# Side-chain swaps in a minibinder against a bacterial plasmid stabilization protein

The target was a bacterial plasmid stabilization protein.

Target sequence: MKLKIDKSFHKDIQKIRNASLNKRLVSLIERLKKINSLSELNSVKKLEGTTNSFRIKSGEYRIGLLLENDEIILVRCLPRKDIYKYFP

Starting binder: SKEKIYSALKKLAKTSPASGLAAVALTMIEELQENGSDDPKKIEKAYKKAYKEVKKVIKEEKKEQN

Predicted structure:
Amino acid sequence: MKLKIDKSFHKDIQKIRNASLNKRLVSLIERLKKINSLSELNSVKKLEGTTNSFRIKSGEYRIGLLLENDEIILVRCLPRKDIYKYFP
Amino acid sequence: SKEKIYSALKKLAKTSPASGLAAVALTMIEELQENGSDDPKKIEKAYKKAYKEVKKVIKEEKKEQN
Repeated sequence: MKLKIDKSFHKDIQKIRNASLNKRLVSLIERLKKINSLSELNSVKKLEGTTNSFRIKSGEYRIGLLLENDEIILVRCLPRKDIYKYFP
Repeated sequence: SKEKIYSALKKLAKTSPASGLAAVALTMIEELQENGSDDPKKIEKAYKKAYKEVKKVIKEEKKEQN
């Protein structure tokens, strides 16, 4: 699928110093570019009460994304305790 | 050159403490190219900026070990 990066996601990643998350992000980005549907990922869930907002679990982090016109937009990457304060 | 900087970023994306940041930066540059940015100077500036950003994070990690 086509993958886009929101500026807020870039800012979130700039602050992260977690080696395991960095490694998992590399793999996730490569995977997202190759899949044809988010349903191919076991770690994704749609957020209740939203049209097109999803989250991906990655260890203690959550990745918030939007699905628009079959394109994935990465929006946030925050600790699980913080993600739902700021995403969607 | 763009190809040299691109190769360096890909290498950093595989092995550095900022590998996720490098992968994100590469993806953002790919978006810029796909959206019809035909200005090679703009693309090269984006690669240079991404490279500096990633190297800065690596240097900060090295300092924190002291």

All structures here were predicted, and every change in binding came from a computer model's assessment of them, with nothing measured.

## Around target Arg17 and Asn22

The first candidate combined Ala13Ile, Val24Ser, Glu31Gln and Glu61Pro. Binder Ala13 had grazed target Val26, and Val24 had sat against target Ile5, Phe9, His10 and Ile13. Glu31 had touched target Lys4 and hydrogen-bonded to the Ile5 backbone, while Glu61 had formed a salt bridge with target Arg17.

It scored about level with the starting design, which remained the current lead. Ile13 rested on target Val26, Ser24 hydrogen-bonded to His10, Gln31 kept the old contacts, and Pro61 had no steady partner. Binder Gly20 and Leu21 also gained backbone hydrogen bonds to target Asn22, so gains may have offset losses.

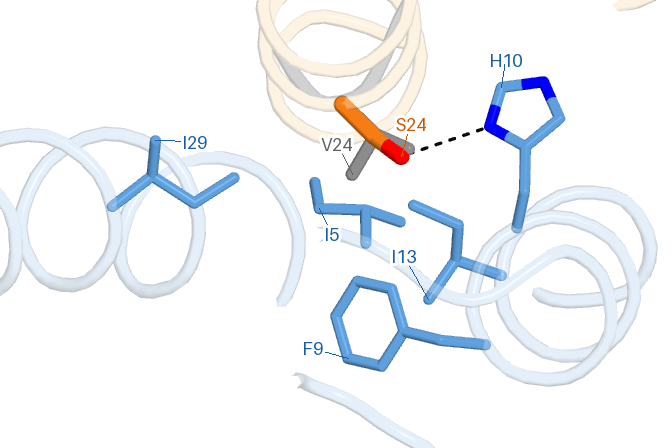
Val24Ser beside target Ile5, Phe9, His10 and Ile13, with the old side chain gray, the new one orange and target residues blue. These views use one predicted model apiece and draw its polar contacts as dashes; a bond that most other predictions lack is treated as absent in the text.

Next came Glu61Met alone, replacing the helix 3 glutamate that lay against target Arg17 and paired with its charge.

Computed binding went up sharply, and this became the current lead. Met61 touched both Arg17 and Ala19 in the target loop. Binder Glu64 now leaned on Arg17 too, and Gly20 and Leu21 gained backbone hydrogen bonds to target Asn22. A long, flexible, nonpolar side chain probably suited the arginine's carbon stem and the nearby alanine, while binder Glu60 still supplied a counter-charge.

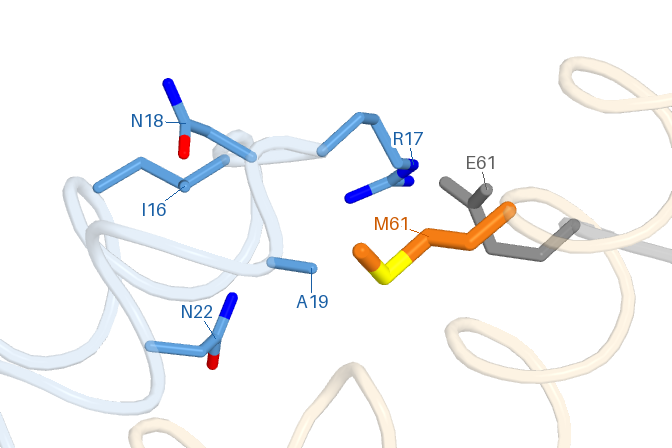
Glu61Met beside target Arg17, Asn18 and Ala19.

The following candidate carried Pro17Val, Ala18Ser, Met61Thr and Glu64Asp. In the binder's loop, Pro17 had made a backbone hydrogen bond to target Asn22, which Ala18 only brushed. Met61 had covered target Arg17 and Ala19, and Glu64 had touched Arg17.

This set scored far below the current lead. Val17 and Ser18 behaved like their predecessors, but Thr61 hardly reached target Arg17 and Asp64 lost steady contact. Binder Ser19 gained a hydrogen bond to the target Asn22 backbone, while Gly20 lost its backbone-to-backbone one. Shortening two side chains at Arg17 was a plausible cause, though no swap was isolated.

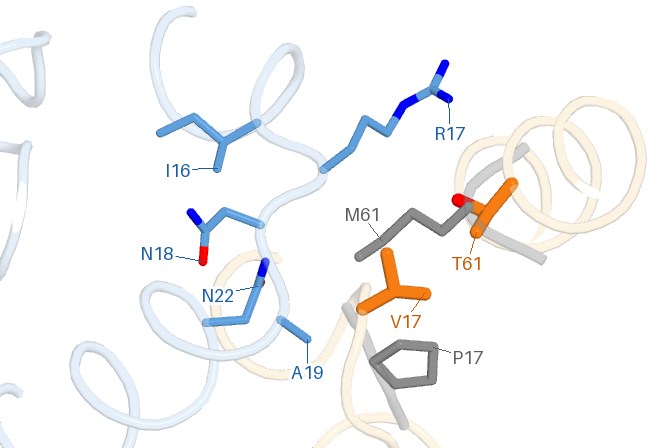
Met61Thr and Pro17Val near target Arg17, Ala19 and Asn22.

## The target's helical face and strand edge

Leu21Phe, Thr27Ala, Glu34Met and Glu53Ile went in together. Binder Leu21 had lain on target Ile13 and Gln14, with a backbone hydrogen bond to Asn22, and Thr27 had touched target Leu3 and Ile5. Glu34 had paired with target Lys2, and Glu53 had hydrogen-bonded to target His10 and Gln14.

Computed binding fell steeply, and the model could not place the binder reliably, leaving no new contacts to read. Crowding at position 21, lost packing at 27 or the removal of two polar partners could each have contributed.

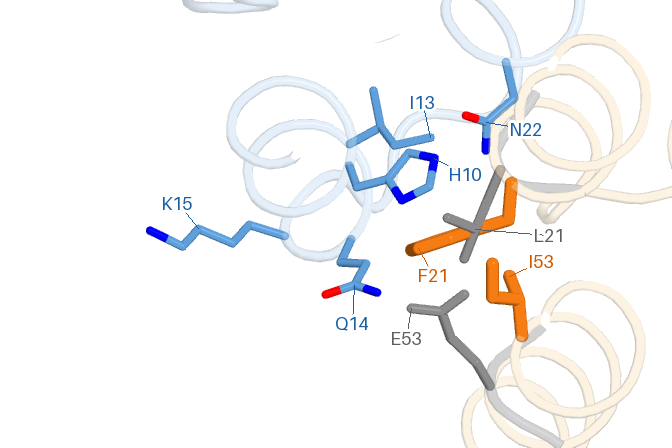
Leu21Phe and Glu53Ile near target His10, Ile13, Gln14 and Asn22.

Ala13Trp was tried singly, at the helix 1 position that only skimmed target Val26.

It scored below the current lead. Trp13 did settle against Val26, but binder Glu64 lost its contact with target Arg17. Since isoleucine had been tolerated here among other swaps, the much larger ring may have nudged the binder out of position.

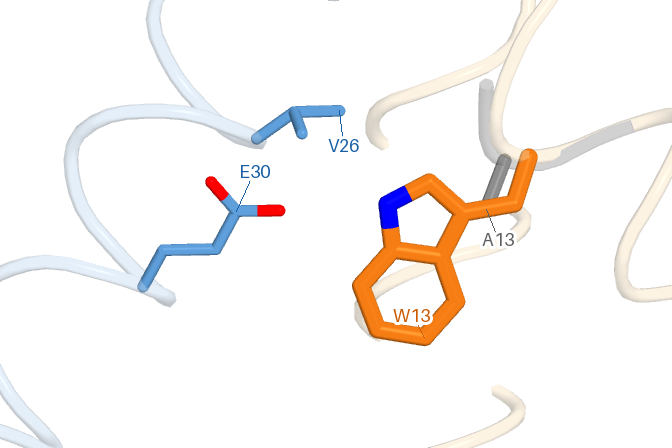
Ala13Trp beside target Val26 and Glu30.

Glu34Asp shortened the binder side chain that formed a salt bridge with target Lys2.

Computed binding held steady, and the swap was not kept. Asp34 made the same bridge, presumably because the flexible lysine could reach either acid.

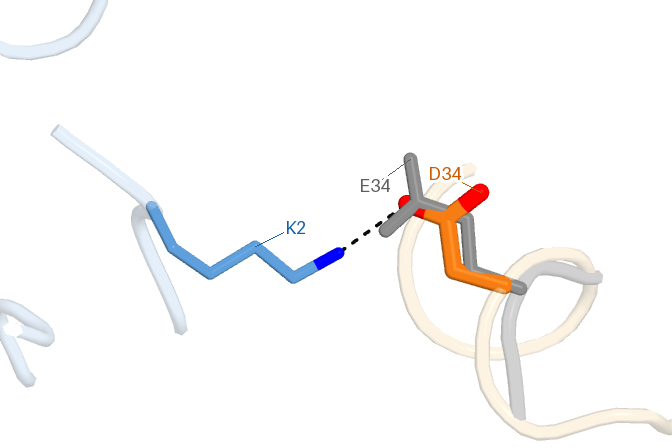
Glu34Asp beside target Lys2.

Glu31Gln then appeared by itself. In the current lead, binder Glu31 rested against target Lys4.

The candidate scored about the same and was set aside. Gln31 kept that contact and added a hydrogen bond to the target Ile5 backbone. Either the charge mattered little or the new bond made up for its loss.

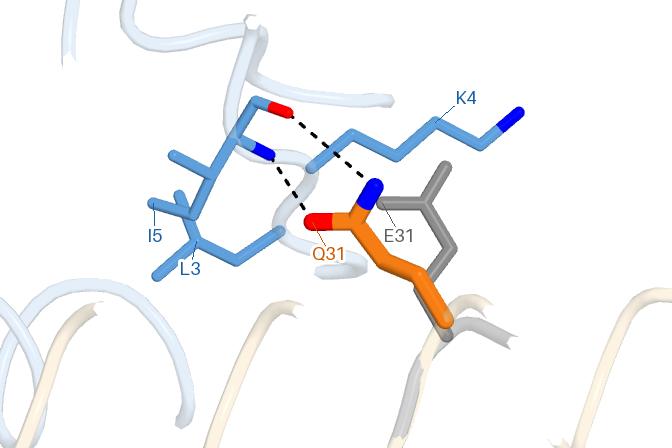
Glu31Gln beside target Leu3, Lys4 and Ile5.

Ala25Gln lengthened a helix 2 residue of the binder that had no regular contact with the target.

There was no real change in computed binding, so Ala25 stayed. Gln25 touched target His10 and hydrogen-bonded to it, but such a bond may barely repay the cost of displacing water from both partners.

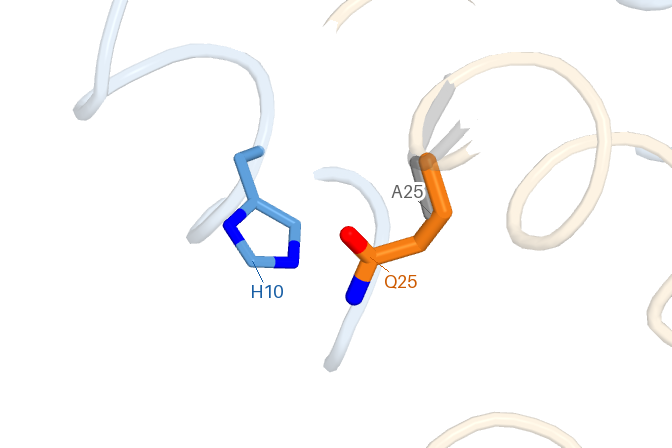
Ala25Gln beside target His10.

Another candidate joined Pro17Lys, Ala23Lys, Glu31Ile and Glu34Leu. Binder Pro17 had bonded through its backbone to target Asn22, and Ala23 had lightly touched target Val26 and Ile29. Glu31 and Glu34 had met target Lys4 and Lys2, respectively.

It landed far below the current lead, with no trustworthy binding arrangement. The swaps added two positive charges and removed two negative ones opposite a target face rich in lysine and arginine, which was probably unfavorable. Lys23 may also have fitted poorly against nonpolar neighbors.

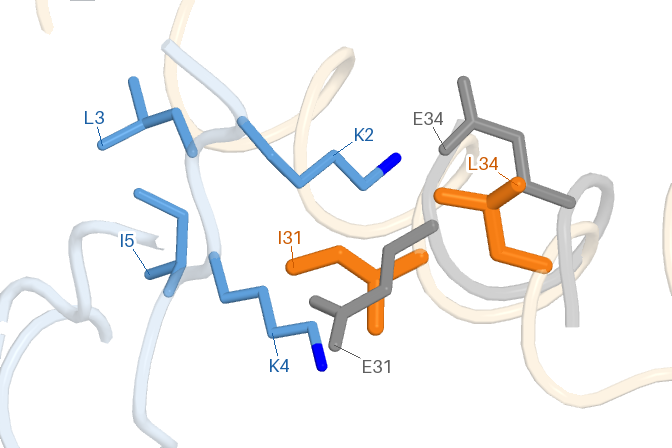
Glu31Ile and Glu34Leu, laid onto the earlier design's pose, near target Lys2, Leu3, Lys4 and Ile5.

## Binder helix 3 and the start of helix 2

Ser19Gly, Lys55Leu, Val57Met and Glu64Leu formed the next set. Binder Ser19 had brushed target Asn22, Lys23 and Val26, and Lys55 had no steady target contact. Val57 and Glu64 had both leaned on target Arg17.

Computed binding went up, and all four swaps entered the new current lead. Met57 reached target Gln14 as well as Arg17, and Leu64 kept the Arg17 contact. Gly19 grazed target Asn22 and Val26, while Leu55 stayed clear of the interface. More nonpolar surface around the arginine may have helped, but the gain belonged to the set as a whole.

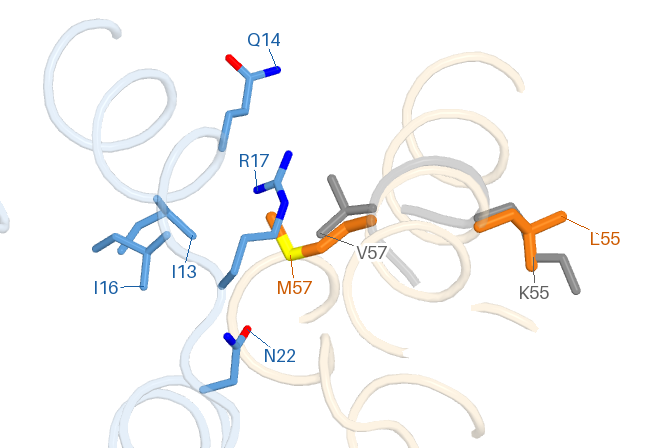
Val57Met and Lys55Leu, with target Ile13, Gln14, Arg17 and Asn22.

Gln65Ala trimmed a residue near the binder's C-terminus that made no lasting contact with the target.

It scored level with the current lead and was not adopted. Ala65 had no target partner either, which likely explained the indifference.

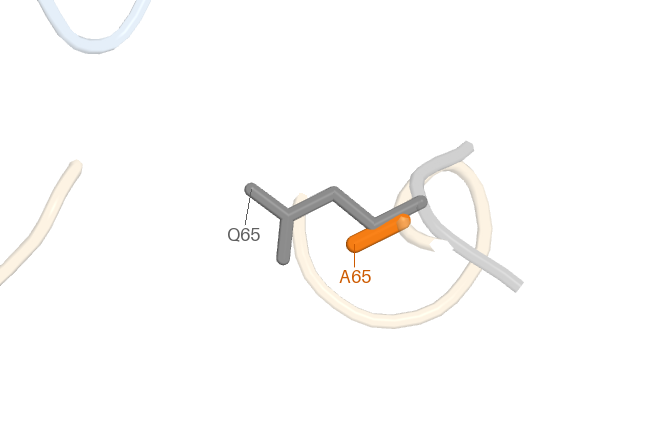
Gln65Ala, with no target residue close enough to be drawn.

Ala13Ser, Gly19Phe, Glu34Met and Leu64Gln were then combined. Binder Ala13 and Gly19 had both skimmed target Val26, with Gly19 also near Asn22. Glu34 had bridged to target Lys2, and Leu64 had lain on target Arg17.

Computed binding dropped a long way. Phe19 pressed against target Lys23 and Val26, and binder Pro17 lost its backbone hydrogen bond to target Asn22. Met34 scarcely touched Lys2, Ser13 lost contact, and Gln64 still met Arg17. The ring may have pried the binder's loop away, although the missing salt bridge was another possible cause.

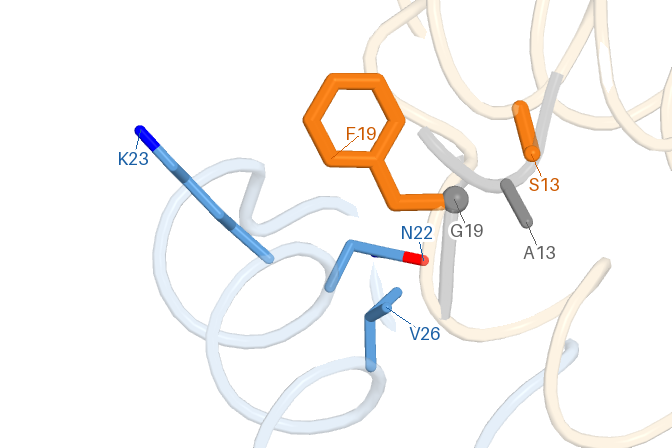
Gly19Phe and Ala13Ser near target Asn22, Lys23 and Val26.

## The two ends of the interface

Glu31Gln was tried again on the current lead, where binder Glu31 still touched target Lys4.

Computed binding stayed essentially flat, and the glutamate remained. Gln31 again kept the Lys4 contact and hydrogen-bonded to the target Ile5 backbone, suggesting that an acid and an amide of this length were interchangeable.

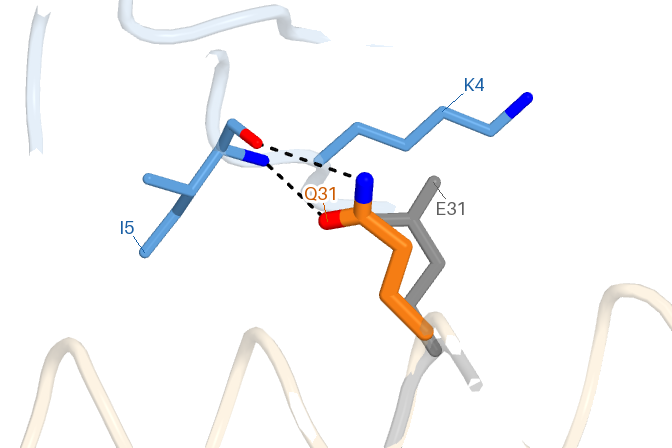
Glu31Gln beside target Lys4 and Ile5.

The next candidate held Ala18Leu, Glu31Asn, Glu60Met and Leu64Arg. Binder Ala18 had grazed target Asn22, and Glu31 had touched target Lys4. Glu60 and Leu64 had both rested on target Arg17, with Glu60 forming a salt bridge.

It scored well below the current lead. Met60 hardly touched Arg17, and Arg64 put a positive charge close to it. Binder Met57 lost Arg17 too, and Glu53 lost its hydrogen bonds to target His10 and Gln14. Leu18 made only glancing contacts, Asn31 kept Lys4 and bonded to the target Leu3 backbone, and binder Val24 gained target Ile5. Trading attraction for repulsion at Arg17 probably loosened helix 3, though neither swap there was tested alone.

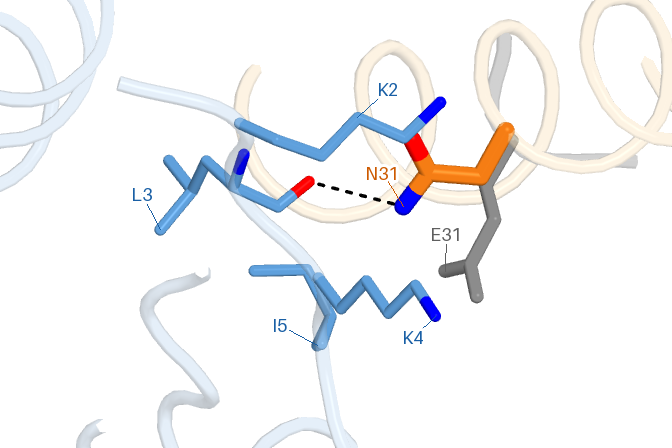
Glu31Asn beside target Lys2, Leu3, Lys4 and Ile5.

Glu34Asp also returned, again at the binder's salt bridge with target Lys2.

The two designs scored much alike, so Glu34 stayed. Asp34 preserved the bridge, another sign that length mattered little as long as the side chain was acidic.

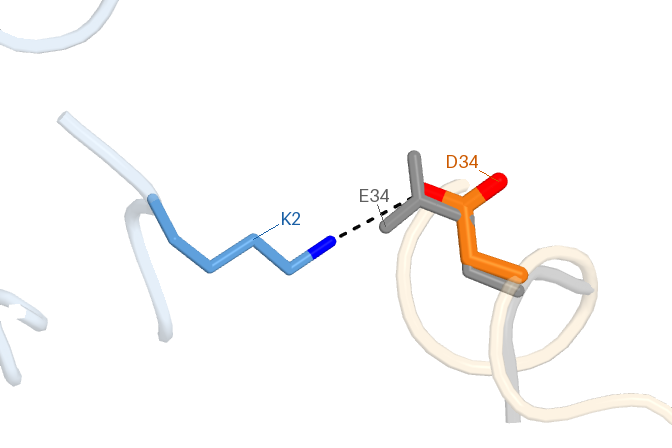
Glu34Asp next to target Lys2.

## Around target His10 and Gln14

Glu53Gln neutralized the helix 3 residue of the binder that hydrogen-bonded to target His10 and Gln14.

Computed binding was about unchanged, and the current lead stood. Gln53 only brushed those two residues, so the hydrogen bonds apparently contributed little.

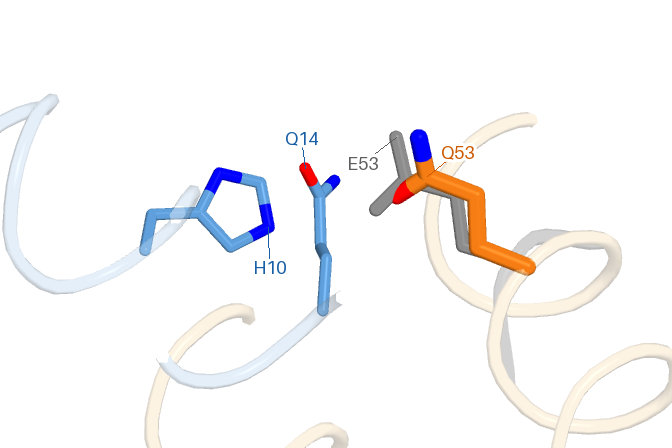
Glu53Gln beside target His10 and Gln14.

Pro17Met, Gly19Gln, Val24Ala and Met61Ile came as a group. Binder Pro17 had made its backbone bond to target Asn22, and Gly19 had skimmed Asn22 and Val26. Val24 had nestled against target Phe9, His10 and Leu25, while Met61 had spanned target Arg17, Asn18 and Ala19.

The group scored far below the current lead and gave no dependable model of the complex. Branched isoleucine may have lacked methionine's reach, or the changes near the binder's loop may have disturbed the fit. A smaller residue at 24 was not an obvious explanation by itself, since serine had been tolerated there in another combination.

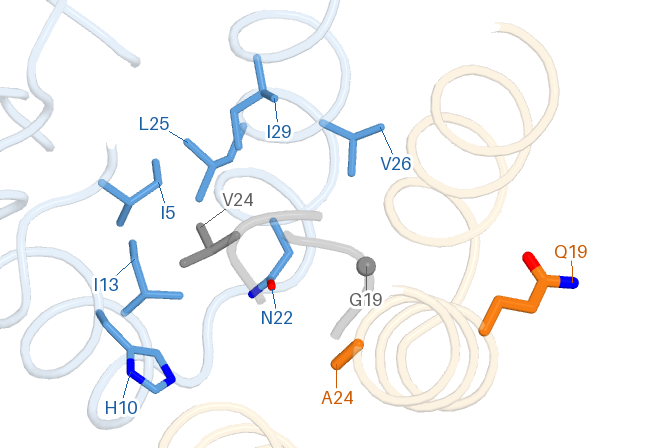
Val24Ala and Gly19Gln, laid onto the earlier design's pose, near target His10, Asn22, Leu25 and Val26.

Met57Thr shortened the binder side chain that lay across target Gln14 and Arg17.

Computed binding barely moved, and Met57 was retained. Thr57 kept only the Arg17 contact. The reach to Gln14 thus seemed dispensable, and Val57Met was unlikely to have driven the earlier four-swap gain alone.

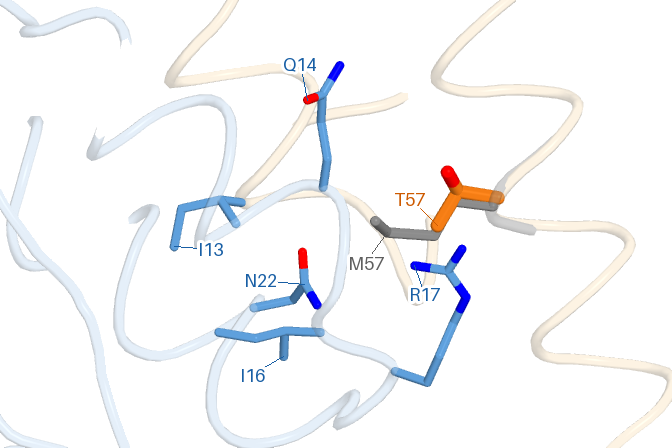
Met57Thr near target Gln14 and Arg17.

## What the target wanted from a binder

The best design carried Glu61Met together with Ser19Gly, Lys55Leu, Val57Met and Glu64Leu. It scored far above the starting binder, and its interface was predicted with confidence.

Final binder: SKEKIYSALKKLAKTSPAGGLAAVALTMIEELQENGSDDPKKIEKAYKKAYKEVLKMIKEMKKLQN

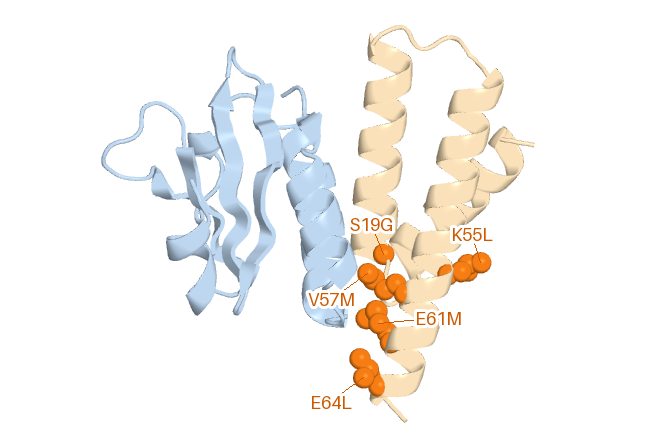
The whole final complex, with the target pale blue, the binder pale orange and the side chains that differ from the start as orange spheres.

The predictions most clearly favored methionine at binder position 61, lying along target Arg17, Asn18 and Ala19. Around it, the best design placed Leu64, Met57 and the acidic Glu60 against Arg17, with threonine serving equally at 57. Binder Pro17, Gly20 and Leu21 held target Asn22 through backbone hydrogen bonds, with a small residue at 19.

Along helix 2, binder Leu21, Ala23, Val24, Thr27 and Met28 covered a mostly nonpolar patch that included target Leu3, Ile5, Phe9, Ile13, Leu25 and Val26, though none was varied alone. Binder Glu30 and Glu34 paired with target Lys33 and Lys2. Either acid suited position 34, and glutamate or glutamine suited 31 and 53. Extra hydrogen bonds from 25 or 31 brought no predicted gain.

The predictions disfavored tryptophan at binder position 13. Less certainly, because these came in groups, they argued against bulk at 19, branched replacements for Met61, nonpolar residues at 34, and added positive charge facing the target, especially beside its Arg17.